# Editing a nanobody against a Bacteroidota RidA family protein

The target, a RidA family protein from Bacteroidota (possibly a single domain of it): MDANGQPSSADMRTQLLLTINNLEELIKSAGYDCKGIVRLNVYTTSVQDFFSTCMEVYQDFLHKHGIKQATPLLEVKGLFATLTVELEATVVR

The starting nanobody: EVQLVESGGGLVQAGGSLRLSCVASGITGIILLWAWYRQPPGNERDWVATIYLGRTYYADSVKGRFTVSRDNAKNTLYLQMNSLEPEDTATYYCWDWDHNIWGQGTLVTVSS

Predicted complex (target, then binder):
Amino acid sequence: MDANGQPSSADMRTQLLLTINNLEELIKSAGYDCKGIVRLNVYTTSVQDFFSTCMEVYQDFLHKHGIKQATPLLEVKGLFATLTVELEATVVR
Amino acid sequence: EVQLVESGGGLVQAGGSLRLSCVASGITGIILLWAWYRQPPGNERDWVATIYLGRTYYADSVKGRFTVSRDNAKNTLYLQMNSLEPEDTATYYCWDWDHNIWGQGTLVTVSS
Repeated sequence: MDANGQPSSADMRTQLLLTINNLEELIKSAGYDCKGIVRLNVYTTSVQDFFSTCMEVYQDFLHKHGIKQATPLLEVKGLFATLTVELEATVVR
Repeated sequence: EVQLVESGGGLVQAGGSLRLSCVASGITGIILLWAWYRQPPGNERDWVATIYLGRTYYADSVKGRFTVSRDNAKNTLYLQMNSLEPEDTATYYCWDWDHNIWGQGTLVTVSS
């Protein structure tokens, strides 16, 4: 949910940027480092829109943290509320 | 080291066709997501087409006119561009997303 921001009418690229920032903050606040991400799933309501607007942003995130693990991209019919993209990470120390 | 080299660009009249090639060398793994992007003069890079896990995806502006394909034996990605329009004028780049490697680009100019 967007209790921390407004993902509703925002385009997918903007939603991805917000989701990345929230994920980075969550991982840090839990005492982890994003370099410890060993699994990262991308859920999107449109793979076509993701390819059009999100690929460089997502690659920059991976590069920033040295994330080298496989990152499945999955198309789903819908996400929570108005979200068009969501990230799921597994982090180790 | 891994490199991508695009070729096949040039000057073509509107309504014409071109086939772009992008050859990968030095690859030690599999390219799962391989894409074409283009940068019109003075503009940002726009997505054109992607091949990912055996499926192809296209920007709306090129659907029905462009076809992306790959030949794994040659480590080559192709873009067949038909019914070219002046708006297709751009430098075309291929992107190996898995290794985060871009080619240097090939210029396509479509004259009216």

Residues are numbered sequentially along each chain, not by an antibody scheme. All structures and binding effects described here were computed rather than measured.

The site was largely helical. The target's Phe51 lay against binder residues Leu33 in CDR1, Trp47 in the framework, and Thr50 and Tyr57 in CDR2. In CDR3, Trp95 and Trp97 covered the target's Met55, while Asn100 met its Gln59. Binder Tyr52 hydrogen-bonded to the backbone of Leu73 in a target strand.

## Round 1: W95G and W97L

Replacing both CDR3 tryptophans, through W95G and W97L, gave a predicted loss. Their broad rings had covered target Met55, Tyr58 and Gln59. Glycine and leucine offer much less surface, a plausible cause, although the variant could not be placed reliably. The starting sequence remained the working design.

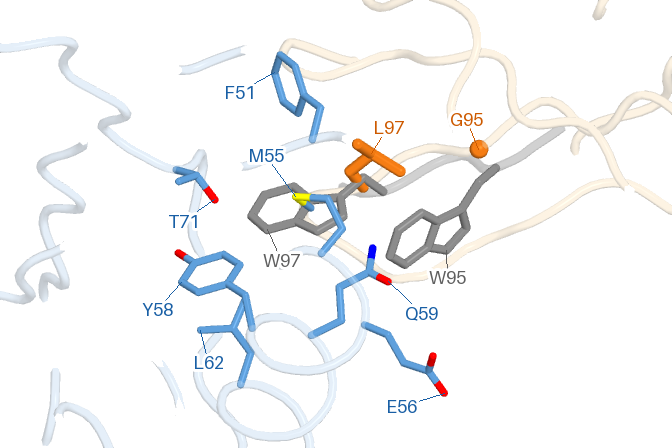
W95G and W97L, with old side chains in gray, new ones in orange and target residues, including Met55, Tyr58 and Gln59, in blue. Throughout, dashed lines are the polar contacts of just the one model drawn; the text goes by what most predictions agree on, which may be fewer bonds.

## Round 2: T50W

T50W, in CDR2, scored below the working design and was dropped. The small threonine had rested against target Phe51. Tryptophan may have been too bulky for that space, but no dependable pose emerged to confirm this.

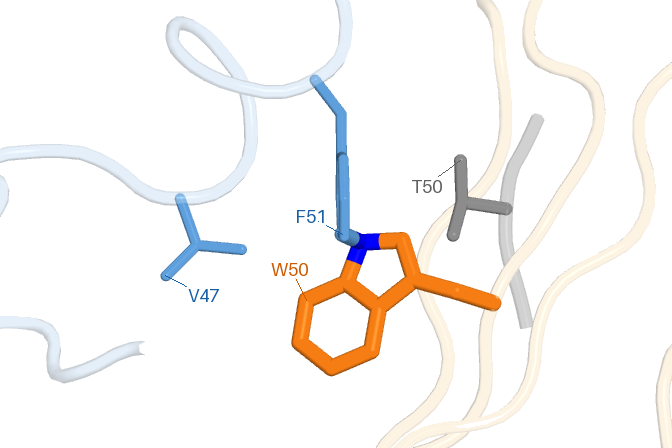
T50W beside target Val47 and Phe51.

## Round 3: L53R

The CDR2 edit L53R was predicted to boost binding and was kept. Neither side chain held a steady contact with the target, although binder Trp97 now reached target Thr71. Arginine may have suited an exposed position better than leucine, but no direct contact explained the gain.

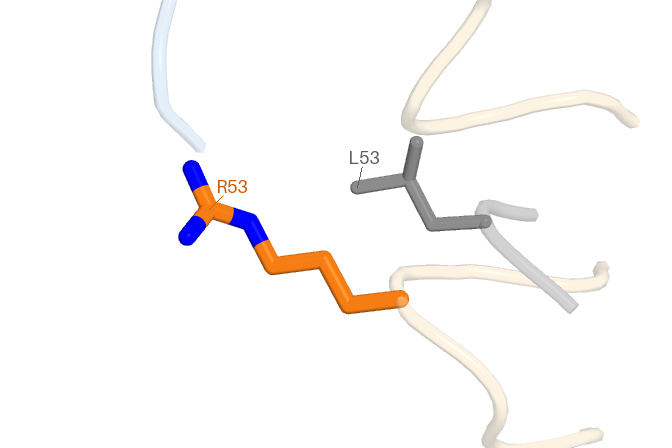
L53R, with no target residue near enough to be drawn.

## Round 4: L33P and N100E

Together, L33P and N100E brought a predicted loss and were discarded. Proline still touched target Phe51. Glutamate traded the binder's Asn100 hydrogen bond to target Gln59 for one to His63, and also reached Leu62. Elsewhere, some contacts formed, but binder Trp97 left target Thr71. Either the exchanged bond or proline's constraint on the backbone could have been responsible.

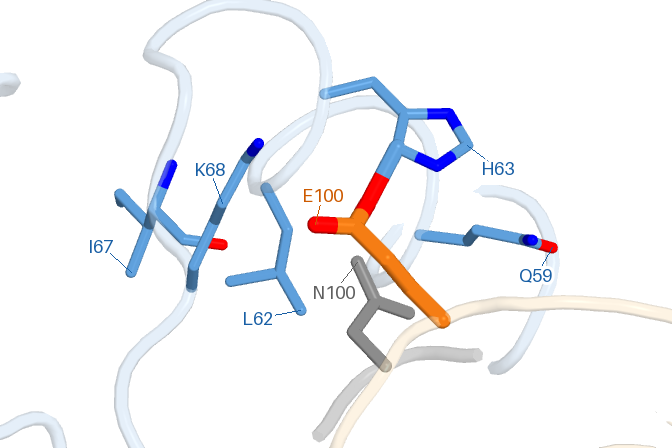
N100E among target Gln59, Leu62 and His63.

## Round 5: L33N and T50N

L33N with T50N scored about level with the working design, which was retained. Binder Asn33 only grazed target Phe51 and Met55, whereas Asn50 lay against Phe51 as threonine had. Compact polar residues thus seemed tolerable beside this ring, at least as a pair.

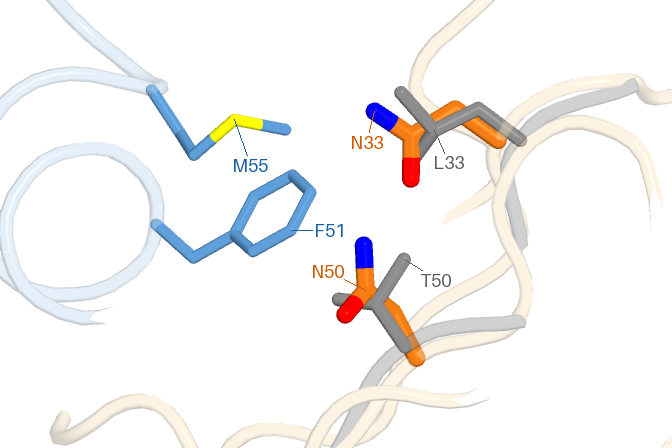
L33N and T50N near target Phe51 and Met55, with the old binder laid onto the new pose.

## Round 6: Y57R

Y57R was predicted to diminish binding and was rejected. The CDR2 tyrosine had spanned target Val47 and Phe51, while arginine met only Val47. Binder Leu33 also lost target Phe51, and binder Tyr52 lost its bond to target Leu73. A flat aromatic ring probably fitted this hydrophobic patch, and supported its neighbors, better than a flexible charged chain.

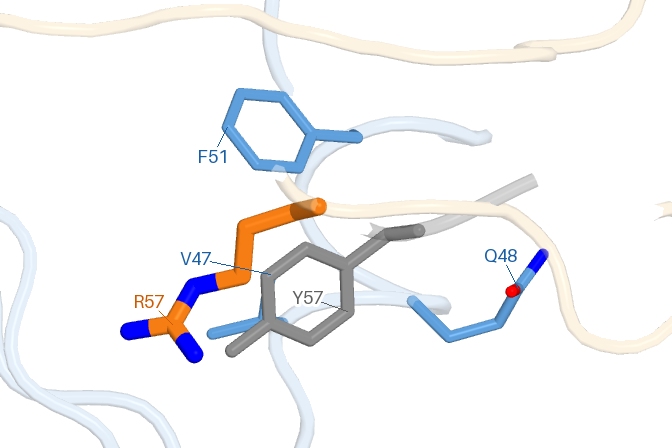
Y57R beside target Val47, Gln48 and Phe51.

## Round 7: L32E and W95M

A predicted gain followed L32E and W95M, and both joined L53R in the working design. Position 32 in CDR1 had no stable target contact before or after. Methionine kept tryptophan's contact with target Met55 but gave up Gln59, which formed a hydrogen bond with binder Trp102. The slimmer side chain may have made room for that bond, though the two edits' contributions could not be separated.

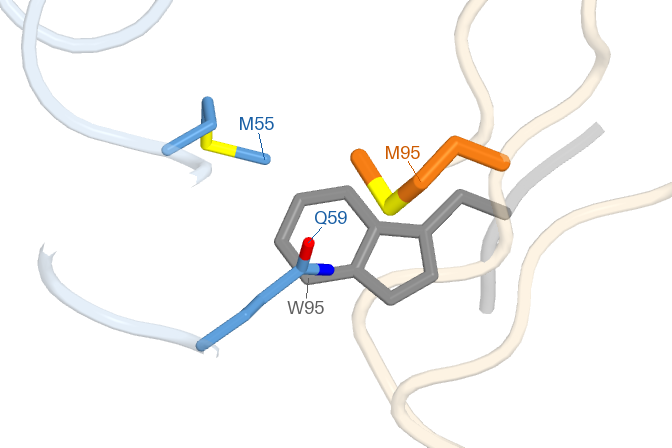
W95M next to target Met55 and Gln59.

## Round 8: L33A and N100F

The pair L33A and N100F scored below the working design and was set aside. The short alanine lost target Phe51. Phenylalanine lay against target Gln59 and Leu62 but could bond to Gln59 only through its backbone, and binder Trp97 lost a bond to the target's Thr71 backbone. The added hydrophobic surface apparently did not repay these losses.

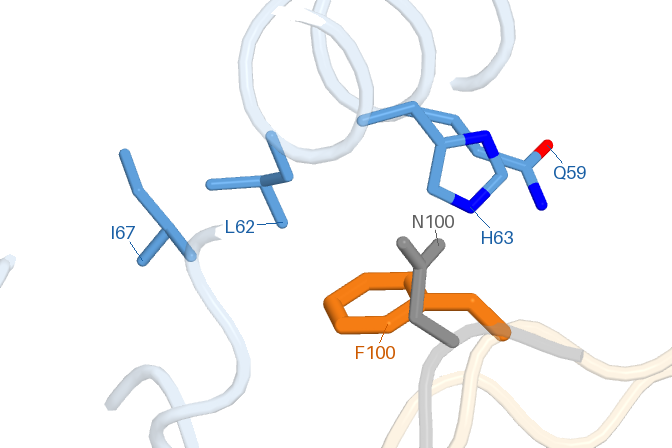
N100F near target Gln59, Leu62 and His63.

## Round 9: I31P and Y57M

I31P and Y57M produced a large predicted loss, so neither was kept. Position 31 made no lasting target contact in either form, and methionine preserved tyrosine's contacts with target Val47 and Phe51. Binder Tyr52, however, lost both target Phe51 and its bond to Leu73. Either a reshaped CDR1 or removal of the neighboring ring might have unsettled it.

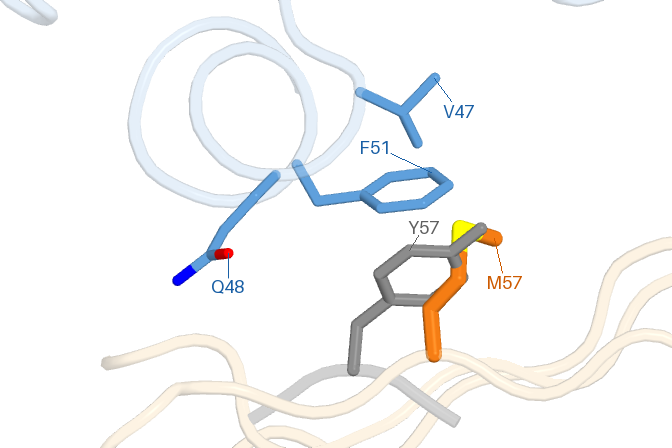
Y57M beside target Val47, Gln48 and Phe51.

## Round 10: L33A and M95W

Combining L33A with the reversion M95W left predicted binding about the same, and the working design stood. Alanine only brushed target Phe51, while tryptophan extended beyond Met55 to Phe51, Tyr58 and Gln59. The larger residue may have compensated for the smaller. Other contacts were redistributed too, as binder Ala35 and Tyr37 replaced Tyr52 and Tyr57 against target Phe51.

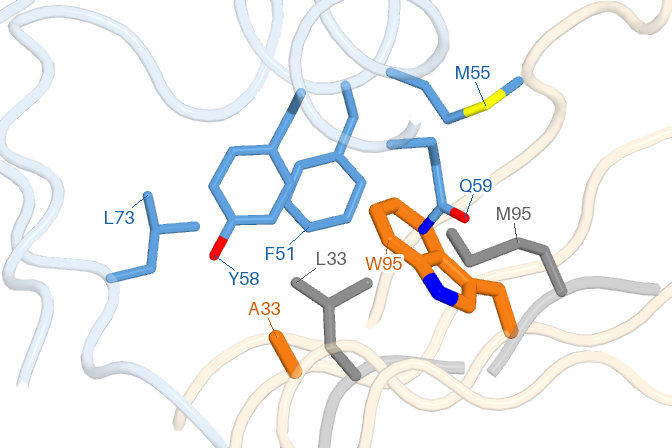
L33A and M95W with target Phe51, Met55, Tyr58 and Gln59.

## Round 11: T50P and A59P

Two CDR2 prolines, T50P and A59P, scored far below the working design and were abandoned. Binder Pro50 still met target Phe51, and Pro59 lost only a faint touch on target Gln48. Despite new bonds to target Glu75, binder Tyr37 lost its hydrogen bond to the target's Phe51 backbone, and binder Tyr52 left that ring. Proline lacks a backbone hydrogen-bond donor and may have distorted the strands supporting this face.

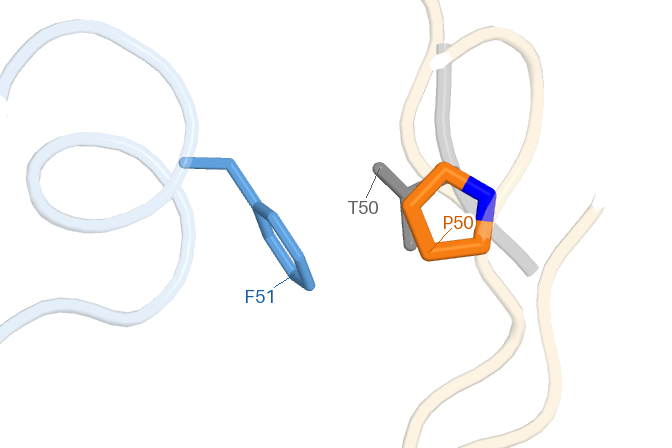
T50P against target Phe51.

## Round 12: Y52V and N100D

Y52V with N100D was predicted to diminish binding sharply and was not adopted. Valine kept neither tyrosine's packing against target Phe51 and Leu73 nor its bond to the Leu73 backbone. Aspartate still bonded to target Gln59 and added His63. The missing ring therefore seemed the likelier cause, although this round did not isolate it.

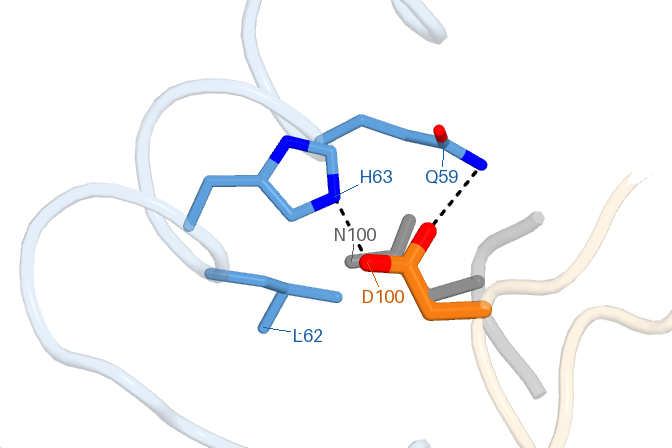
N100D among target Gln59, Leu62 and His63.

## Round 13: L33V and Y52R

L33V and Y52R led to a predicted loss, leaving the working design unchanged. Valine maintained contact with target Phe51. Arginine preserved the bond to the target's Leu73 backbone but not the packing against Phe51 and Leu73, while binder Tyr37 and Trp102 lost hydrogen bonds. This suggested that position 52 needed hydrophobic surface as well as a donor.

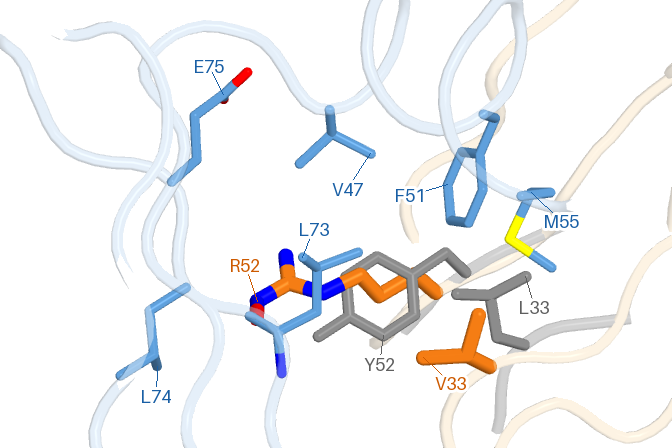
L33V and Y52R near target Phe51, Met55 and Leu73.

## Round 14: N100L

On its own, N100L scored below the working design and was dropped. Asparagine had touched and hydrogen-bonded to target Gln59, whereas the similarly sized leucine met Leu62 instead. Binder Tyr52 also slipped off target Phe51. In this pose, the polar amide appeared more useful than a hydrophobic contact.

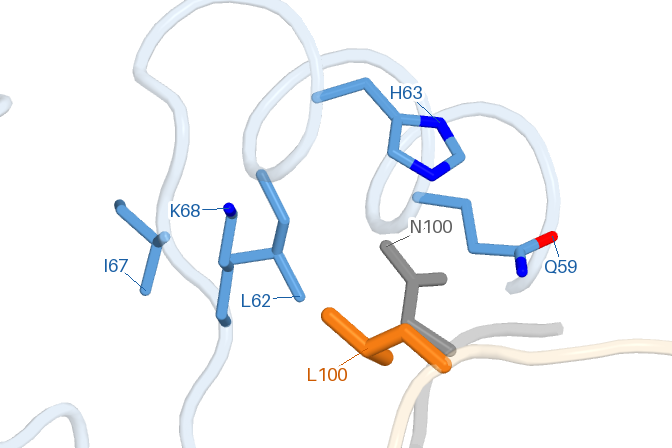
N100L beside target Gln59, Leu62 and His63.

## Round 15: Y52W and R53W

Y52W and R53W yielded a predicted gain, and both were carried forward. Binder Trp52 kept target Phe51 and Leu73, added Phe50, Met55 and Tyr58, and bonded to the backbone of Thr71 instead of Leu73. Where arginine had only skimmed target Pro72 to Leu74, binder Trp53 lay along the target loop of Gln69, Ala70 and Thr71.

The pose shifted, with binder Tyr57 taking over the bond to target Leu73 and binder Leu33 leaving target Phe51. The broad indole rings probably helped by covering more of the target, but neither edit was tested alone.

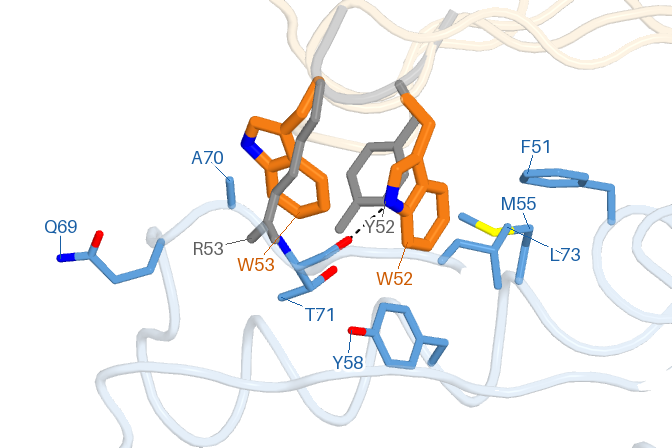
Y52W and R53W with target Phe51, Tyr58, Gln69 and Thr71, the old binder laid onto the new pose.

## Round 16: W53I and W97F

W53I and W97F were predicted to diminish binding, so both tryptophans stayed. Isoleucine held target Ala70 and Thr71 but lost Gln69. Phenylalanine kept target Met55 and gained a backbone bond to Gln59, but lost Glu56. Binder Trp52 also exchanged packing against target Met55 for Thr71. One or both smaller side chains probably covered the site less well.

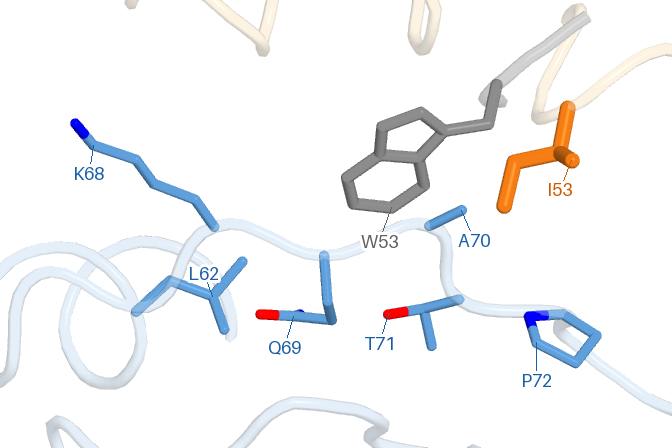
W53I beside target Gln69, Ala70 and Thr71.

## Round 17: N100D

N100D, now alone, made no appreciable difference to predicted binding and was not retained. In the shifted pose, asparagine scarcely reached target Gln59, and aspartate found no consistent partner. The position had apparently become peripheral.

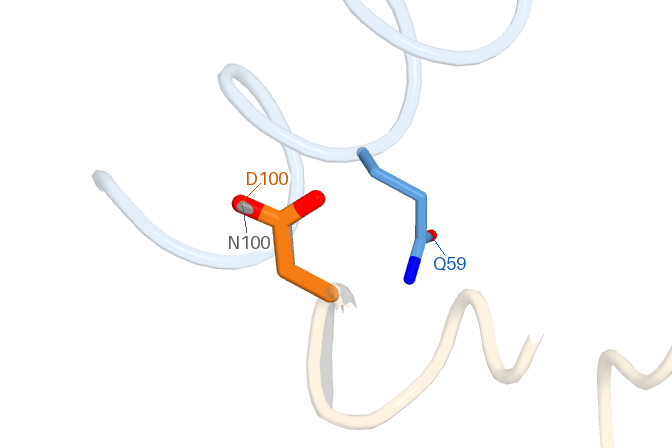
N100D near target Gln59.

## The resulting design

The best design overall: EVQLVESGGGLVQAGGSLRLSCVASGITGIIELWAWYRQPPGNERDWVATIWWGRTYYADSVKGRFTVSRDNAKNTLYLQMNSLEPEDTATYYCMDWDHNIWGQGTLVTVSS

It differed from the start by L32E, Y52W, L53W and W95M and scored far above it, with moderate confidence in the predicted interface.

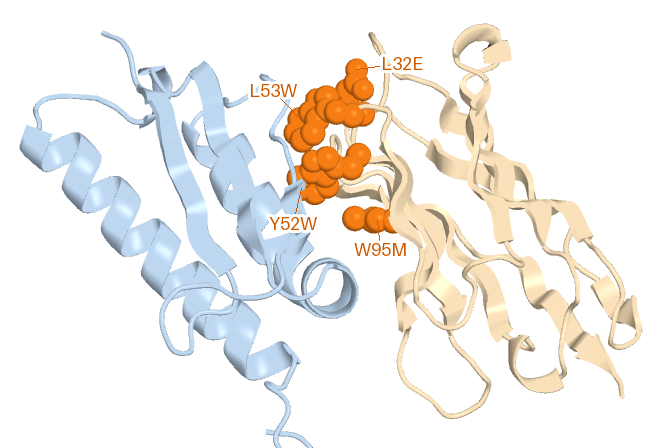
The whole final complex, with the target in pale blue, the binder in pale orange and side chains that differ from the start as orange spheres.

## What this target wants from a binder

The predictions favored an aromatic CDR2. Binder Trp52 covered the target's hydrophobic patch around Phe51, Met55 and Leu73, binder Trp53 covered the adjacent loop, and binder Tyr57 spanned target Val47, Phe51 and Leu73. The side chains at 52 and 57 also hydrogen-bonded to the target backbone, so rings bearing a donor appeared especially suitable.

Around this core, the favored binder kept a small residue at 50, Trp97 against target Met55 and Glu56, and framework Tyr37 and Trp47 at target Phe51. The backbones of binder Asp60 and Asp98 bonded to target Gln48 and His63, respectively. Binder Asn100 seemed valuable only while it could bond to target Gln59.

The predictions disfavored tryptophan at 50 and arginine at 57. They also disfavored variants that removed the ring at 52, shrank Trp97 or introduced proline into CDR1 or CDR2, although that evidence came entirely from paired edits.